The target was a LysR family transcriptional regulator from Gammaproteobacteria, possibly a single domain of it: MNLTIRQFRAFLAVADLRSFTAASKYLCITQGAVSGLINEMESQMEVSLFDRTSRVVKLSPDGEKFLPAAMRVVEEFQRAENYARDLKEIKKSLVRVVGAPQPIDRKSV

The starting binder was a nanobody (VHH) of 119 residues: EVQLVESGGGVVQPGGSLRLSCAASGSLSRARFMAWYRQAPGKQRELVALITGDGSTLSADSVKGRFTISRVNAKDTVYLQMNSLRPEDTALYYCYMFNYKDGRFNFYWGQGTLVTVSS

Backbone model:
């Protein structure tokens, strides 16, 4: 199984907006791309995440159970991205303070 | 800056009831998912109940039939009615809200309100 962050984002957007078209607008990709991401996700999991038997898209029972996990994945991924940006800014700030030595040789051997 | 403010926690006897509430301050622009999580001492934070923008709900098995989540969309406010409280429901309860804004997912957590169920 090889689920991707793009699939998780597509799942959350469709689950909340109850529309593949609305989700595609929020994600800035085509409706067909959203549908493809969801179909591939469902295929790999071997479950249906959405009930498509009515005109209104809604979560299936398995989709409802999966929703909290998907929310955690996307939130933690975003936290990791924020941390990566903070590391970049720390490196920039350290470079700008060049010449401020910080000897931490408490055990020089 | 958006802040979530919980209220309604307290000390209650087993079998009692409490109603938690949580409101967003600032501009959330229609939170999509709203939820309550809880964390007991020494345990991982767990989902208690979640409600979608259209009112569909999901609850942990341990609280089904006892807790009811609800929301007021116009005020970005979520409630948790807790009935038939048990000692194992003692925890710090966190409000959670989620929206899409500017092509990004935004996740908001409150600081928590303490619920203590003691005999």
């Amino acid at each position: 199984m090889n689920l991707t962050i793009r699939q998780f984002r597509a799942f959350l957007a469709v689950a909340d907006l109850r529309s593949f078209t609305a989700a595609s607008k929020y994600l800035c990709i085509t409706q067909g791309a959203v549908s493809g991401l969801i179909n591939e996700m469902e295929s790999q999991m071997e479950v249906s995440l959405f009930d498509r038997t009515s005109r209104v898209v809604k979560l299936s029972p398995d989709g409802e159970k999966f929703l909290p996990a998907a929310m955690r994945v996307v939130e933690e991924f975003q936290r990791a991205e924020n941390y990566a940006r903070d590391l970049k800014e720390i490196k920039k700030s350290l470079v700008r303070v060049v010449g401020a030595p910080q000897p931490i040789d408490r055990k020089s051997v | 800056e958006v802040q979530l403010v919980e209220s309604g926690g307290g000390v209650v006897q087993p079998g009692g009831s409490l109603r938690l509430s949580c409101a967003a301050s600032g501009s959330l622009s229609r939170a999509r998912f709203m939820a309550w999580y809880r964390q007991a001492p020494g345990k991982q934070r767990e989902l208690v109940a979640l409600i979608t923008g259209d009112g569909s709900t999901l609850s942990a098995d341990s609280v089904k039939g006892r807790f009811t989540i609800s929301r007021v969309n116009a005020k970005d406010t979520v409630y948790l009615q807790m009935n038939s409280l048990r000692p194992e429901d003692t925890a710090l309860y966190y409000c959670y809200m989620f929206n899409y804004k500017d092509g990004r997912f935004n996740f908001y957590w409150g600081q928590g309100t303490l619920v203590t169920v003691s005999s």

The site was mostly helical. On the target, Leu12, Ala13, Leu17, Tyr26, Leu67, Pro68, Met71 and Val74 offered nonpolar surface, bordered by charged residues such as Asp16, Arg18 and Glu75. The nanobody met it with all three CDR loops and some framework residues, numbered here sequentially along the chain. All structures and binding effects were model predictions, and experiments might tell a different story. Each mutant was made from and compared with the template, the best design up to that point.

## Position 96 in CDR3

Y96A was predicted to impair binding. The binder's Tyr96 had rested against the target's Met71, whereas alanine made no lasting contact. Losing that nonpolar cover probably explained the cost, and Tyr96 stayed.

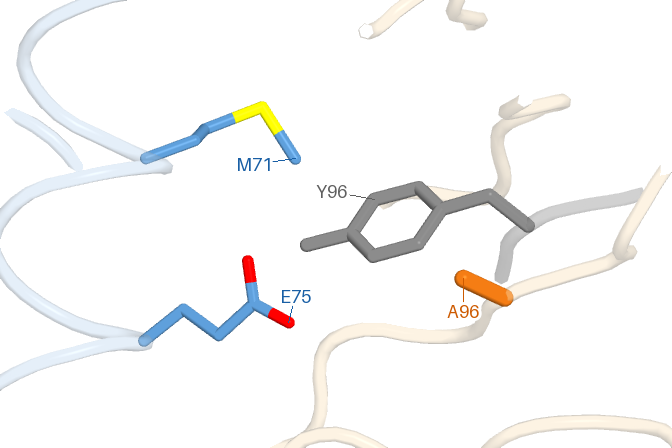
Y96A is shown near Met71 and Glu75, with the old side chain gray, the new one orange and the target's residues blue. These views use one predicted model apiece and draw its polar contacts as dashes; the text goes by what most predictions agree on, which may be fewer bonds.

## Position 58 in CDR2

L58V was predicted to be harmless, though no improvement. The binder's Leu58 had lain against the target's Pro68, and the shorter valine met Glu64 instead. One contact apparently stood in for another, and the template kept leucine.

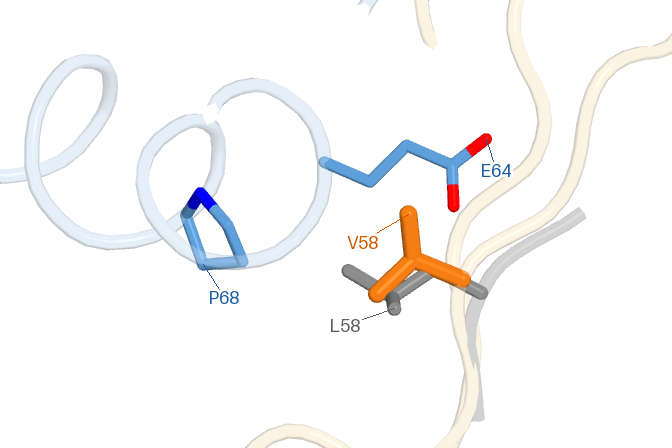
L58V is shown with the target's Glu64 and Pro68.

## Positions 104 and 105

With R104K/F105M, the modelled interface improved. The binder's Phe105 had contacted the target's Arg9, Leu12 and Val74, with a backbone hydrogen bond to Gln78. Met105 kept Arg9 and Leu12, traded Val74 for Ala13 and Tyr26, and made its backbone bond to Tyr26. Lys104 only grazed the target, where arginine had made no stable contact. Flexible methionine may have fitted this patch better than a rigid ring, although neither change was tested alone. This mutant became the template.

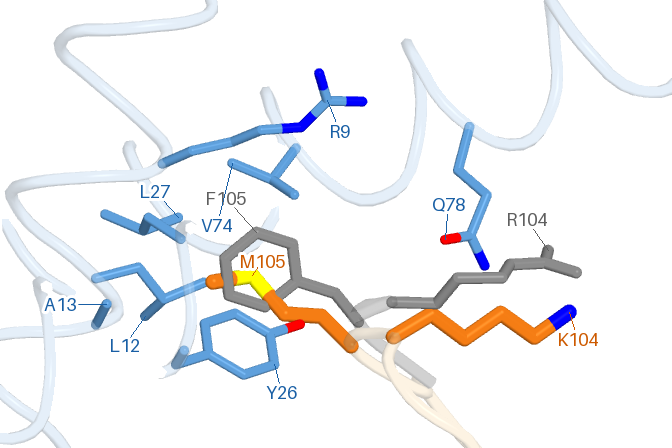
R104K/F105M is shown with the target's Arg9, Leu12, Ala13, Tyr26 and Gln78.

## Position 100 in CDR3

Y100I was predicted to improve binding greatly. In the template, the binder's Tyr100 lay against the target's Asp16, Leu17 and Tyr26. Isoleucine kept these and also reached Ala13, suggesting that a compact, branched hydrocarbon sat more snugly there. Elsewhere, the binder's Ser56 gained a hydrogen bond to the target's Glu64, while its Arg32 lost a salt bridge to Asp16 and approached the like-charged Arg18. Ile100 was carried forward.

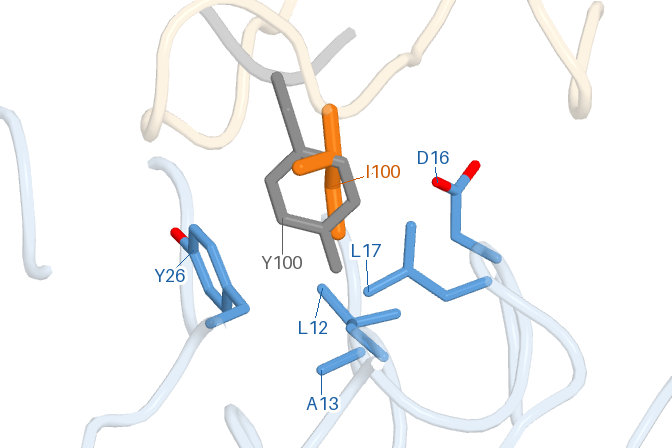
Y100I is shown with the target's Ala13, Asp16, Leu17 and Tyr26.

## Positions 58 and 107

L58N/F107L was computed to be strongly unfavorable. Asn58 hydrogen-bonded to the target's Glu64 but gave up leucine's contacts with Lys65 and Pro68. Leu107 kept the target's Val74 and Glu75 but lost Met71, and the nanobody settled in a different position. A new polar bond apparently could not repay the lost nonpolar contact, and both changes were dropped.

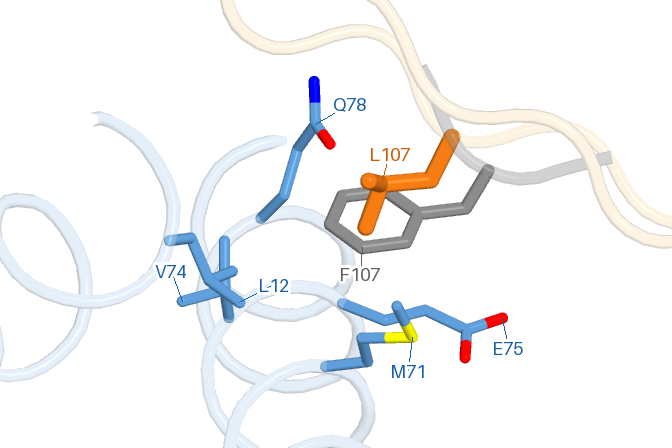
F107L is shown with the target's Met71, Val74 and Glu75.

## Positions 104 and 105 again

The modelled interface deteriorated sharply with K104L/M105A. Leu104, like lysine, merely brushed the target's Tyr26. Ala105 lost methionine's hold on the target's Arg9, Leu12, Ala13 and Tyr26. Emptying that patch was the likelier cause, and the template was retained.

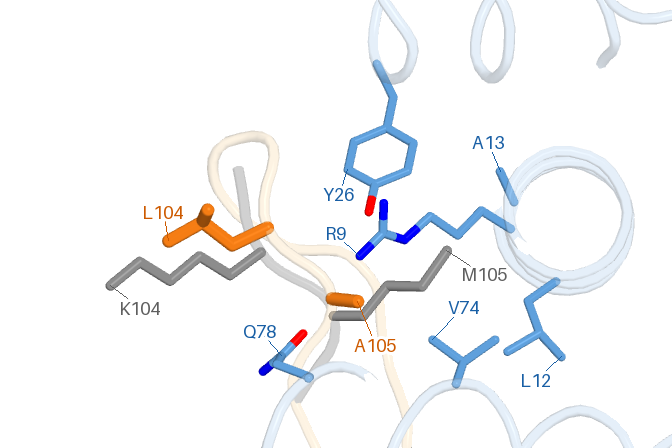
K104L/M105A is shown with the target's Arg9, Leu12, Ala13 and Tyr26.

## Position 32 in CDR1

R32Y was expected neither to help nor to hurt. The binder's Arg32 had hydrogen-bonded to the backbone of the target's Asp16, but also sat close to the positive Arg18. Tyrosine contacted only Arg18. The lost bond and the relieved repulsion may have cancelled, and the change was not adopted here.

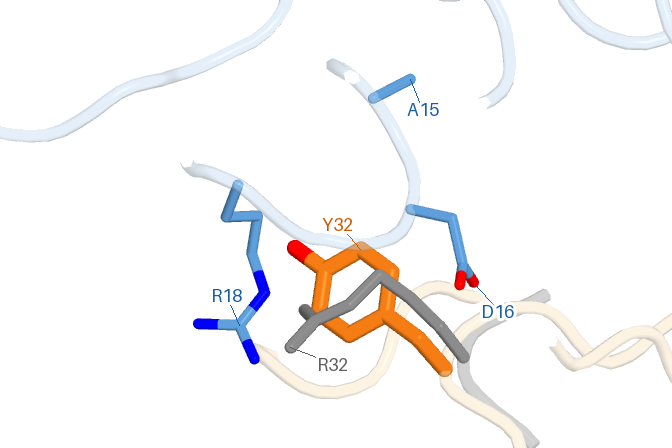
R32Y is shown with the target's Asp16 and Arg18.

## Position 99 in CDR3

N99Q left predicted binding about the same. The binder's Asn99 had only skimmed the target's Asp16, and glutamine found no regular partner, so little seemed at stake. The template kept asparagine.

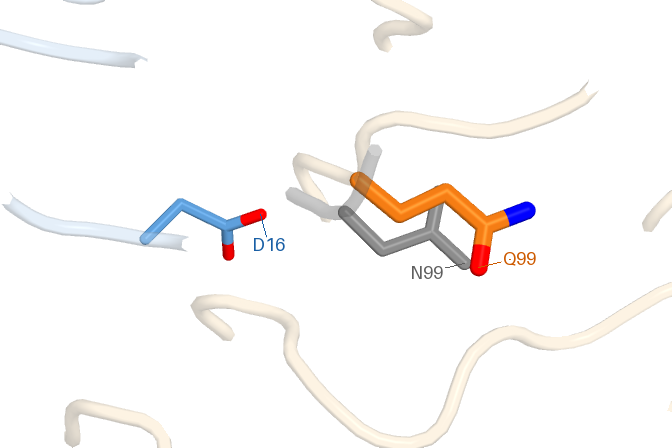
N99Q is shown with the target's Asp16.

## Positions 96, 103 and 107

Y96N/G103L/F107M was predicted to be very harmful. Asn96 kept little of tyrosine's contact with the target's Met71, and Met107 lost phenylalanine's contact with Val74. Leu103 leaned on the target's Tyr26 more than glycine had, but the binder's Met105 lost its backbone bond to that residue. Removing two aromatic rings from one helix face was a plausible cause, though the changes were not separated. None was kept.

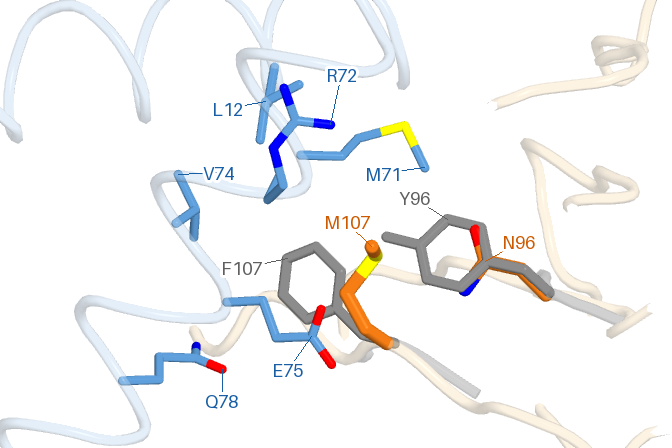
Y96N and F107M are shown with the target's Met71, Val74 and Glu75.

## Positions 33, 56 and 96

F33M/S56F/Y96N was expected to hurt. Met33 kept phenylalanine's contacts with the target's Asp16, Leu67 and Met71 but lost Ala15. Phe56 exchanged serine's hydrogen bond to the target's Glu64 for packing against Leu59 and Glu64, and Asn96 again hardly reached Met71. The nanobody also moved on the target, making blame hard to assign, although the result agreed with the cost of removing Tyr96 alone. The template stood.

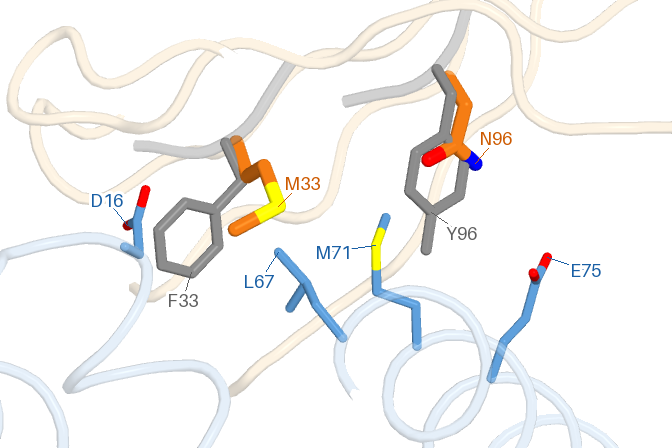
F33M and Y96N are shown with the target's Asp16, Leu67 and Met71, with the old binder laid onto the new pose.

## Position 56 in CDR2

S56R was computed to be neutral. In place of serine's hydrogen bond, arginine formed a salt bridge with the target's Glu64 and bonded to the backbone of Leu59. It also pressed against the target's Lys58, whose positive charge may have offset those gains. Ser56 remained.

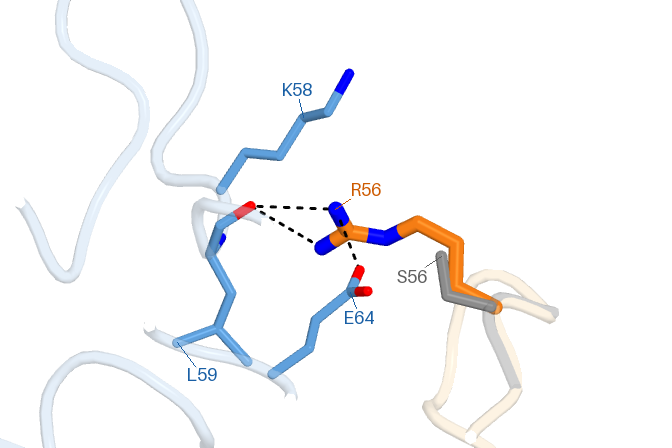
S56R is shown with the target's Lys58, Leu59 and Glu64.

## Positions 31, 32 and 33

A31N/R32Y/F33I was predicted to be helpful. Asn31 reached the target's Asp16, which alanine had not. Tyr32 gave up arginine's backbone bond to Asp16 and its closeness to the target's Arg18. Ile33 held the target's Asp16 and Leu67 but released Ala15 and Met71. Meanwhile, the binder's Leu50 gained contact with Met71, its Asp54 with Arg18, and its Tyr96 hydrogen-bonded to Glu75.

Since R32Y alone had been neutral, the benefit probably involved the other changes or their combination, perhaps by letting neighboring loops settle closer. This mutant became the template.

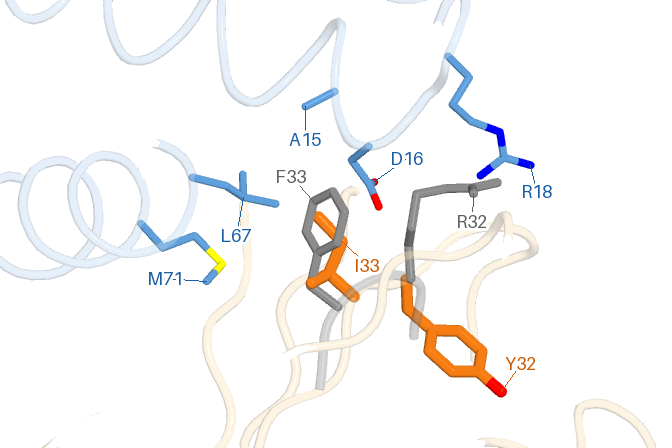
R32Y and F33I are shown with the target's Asp16, Arg18, Leu67 and Met71.

## Position 54 in CDR2

Predicted binding hardly moved with D54N. Aspartate and asparagine both lay against the target's Arg18, with no salt bridge in either model, so the negative charge appeared dispensable. The template kept Asp54.

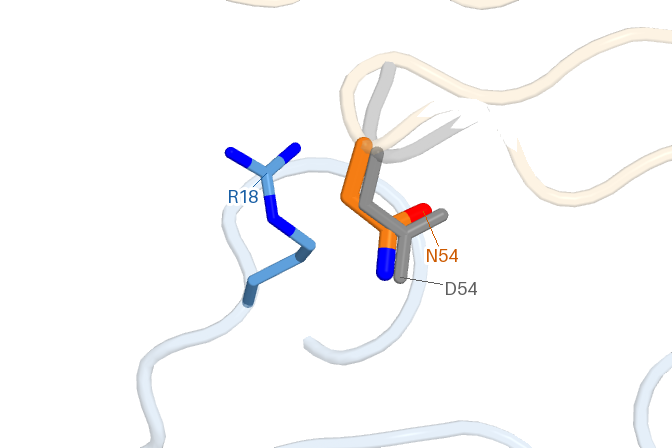
D54N is shown with the target's Arg18.

## Position 107 in CDR3

F107V was computed to be unfavorable. The binder's Phe107 had spanned the target's Met71, Val74 and Glu75, but valine reached only Glu75, and the binder's Tyr96 lost its hydrogen bond to that residue. Valine seemed too small to cover the helix face, and Phe107 stayed.

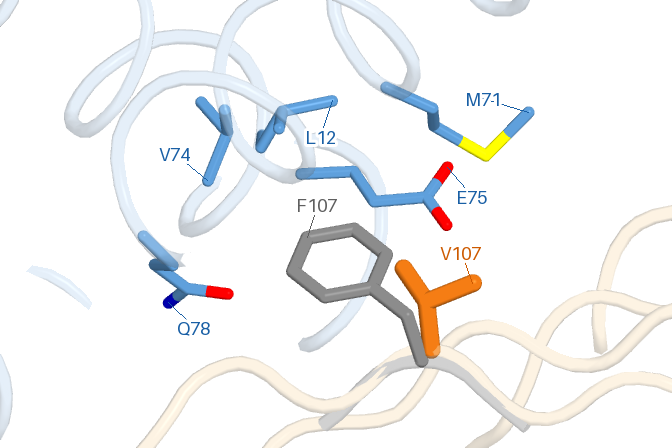
F107V is shown with the target's Met71, Val74 and Glu75.

## Positions 32, 33 and 57

Y32R/I33F/T57L, which restored two starting residues, was predicted to impair binding. Arg32, like tyrosine, only grazed the target's Asp16, and Leu57 lost threonine's faint touch on Glu64. Phe33 regained the target's Ala15 and Met71, while the binder's Asn31 lost Asp16. With contacts gained as well as lost, the models offered no clear explanation. The mutant was set aside.

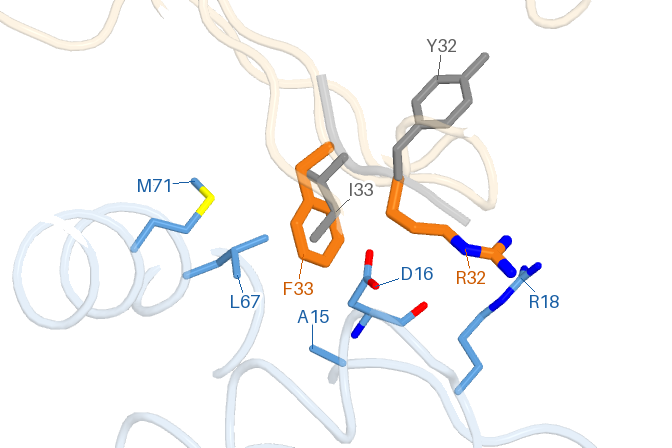
Y32R and I33F are shown with the target's Ala15, Asp16, Leu67 and Met71.

## Position 107 again

The modelled interface deteriorated with F107Y. Tyrosine kept the target's Val74 and Glu75 but lost Met71, and the binder's Met105 lost a backbone bond to Gln78. The added hydroxyl may have displaced the ring. Like leucine, methionine and valine, tyrosine covered only part of what phenylalanine did, and it was not kept.

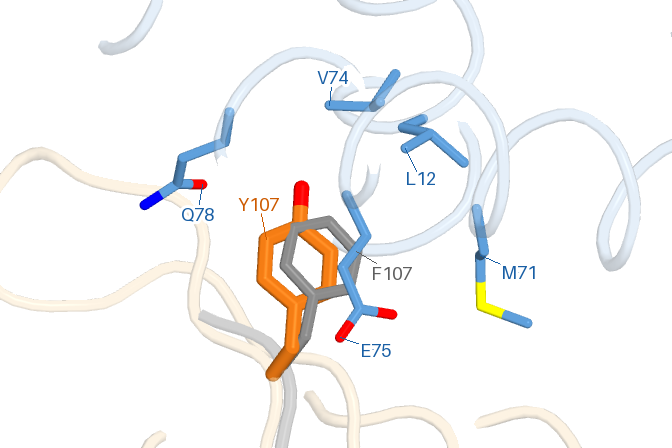
F107Y is shown with the target's Met71, Val74 and Glu75.

## Positions 33 and 58

I33L/L58D was expected to hurt badly. Leu33 kept the target's Leu67 but lost Asp16. Asp58 lost leucine's contact with the target's Pro68 and scarcely met Lys65, and the binder's Leu50 came away from Met71. Valine had been tolerated at position 58 even without Pro68, so aspartate's polarity may have mattered more than that contact, though I33L could have contributed. Both changes were discarded.

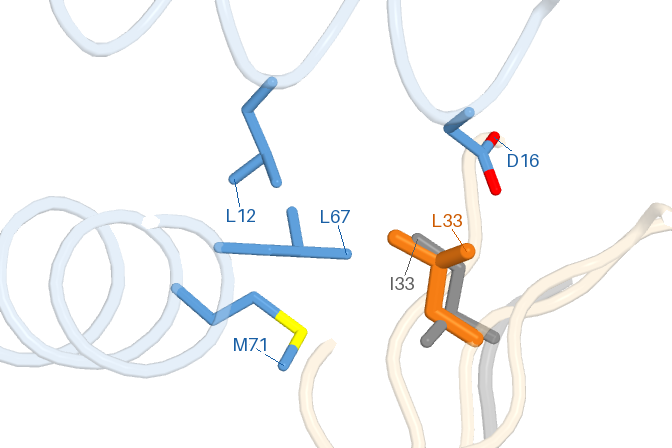
I33L is shown with the target's Asp16 and Leu67.

## Positions 32 and 105

Y32F/M105H was predicted to be highly harmful. Phe32 stayed as marginal to the target's Asp16 as tyrosine had been. His105 hydrogen-bonded to the backbone of the target's Arg9 and contacted Leu12 and Val74, but abandoned Ala13 and Tyr26. This resembled the placement of the original Phe105, again suggesting that a ring suited this spot less well than methionine. The template was unchanged.

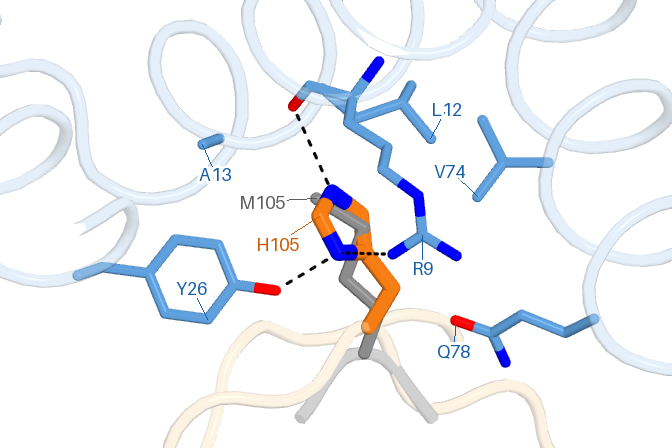
M105H is shown with the target's Arg9, Leu12, Ala13, Tyr26 and Val74.

## What the predictions favored

The best design carried A31N/R32Y/F33I/Y100I/R104K/F105M. It had a confidently modelled interface and was predicted to bind far better than the starting nanobody.

Its sequence was: EVQLVESGGGVVQPGGSLRLSCAASGSLSRNYIMAWYRQAPGKQRELVALITGDGSTLSADSVKGRFTISRVNAKDTVYLQMNSLRPEDTALYYCYMFNIKDGKMNFYWGQGTLVTVSS

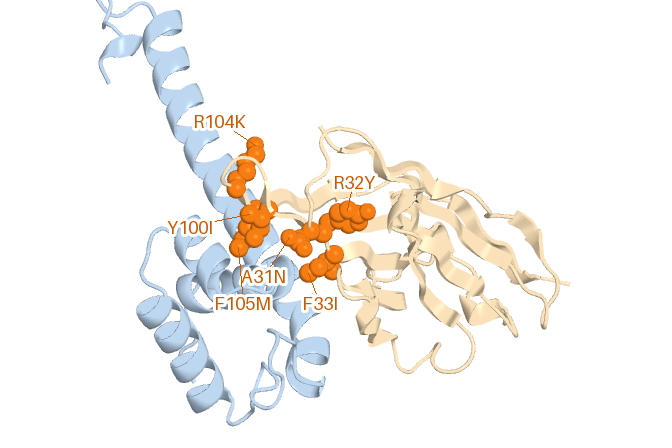
The whole final complex is shown with the target pale blue, the binder pale orange and the side chains that differ from the start as orange spheres.

The predictions favored close nonpolar cover of two helical patches. Around the target's Leu12, Ala13, Leu17 and Tyr26, they preferred a compact isoleucine at binder position 100, the clearest single gain, and a flexible methionine at 105, with Phe98 alongside. Over the target's Met71, Val74 and Glu75, they preferred the binder's aromatic Tyr96 and Phe107, with Tyr96 and Trp109 hydrogen-bonding to Glu75. The binder's Ile33, Leu47, Leu50 and Leu58 extended the cover across the target's Leu67 and Pro68, and Asn31, Tyr32 and Ile33 were supported only as a group.

The models argued against shrinking Tyr96 or replacing Phe107, even with tyrosine. Mutants with alanine or histidine at 105, or a polar residue at 58, also fared poorly, though always alongside other changes. At the charged rim, single changes at binder positions 32, 54, 56 and 99 made little predicted difference, even when they added a salt bridge.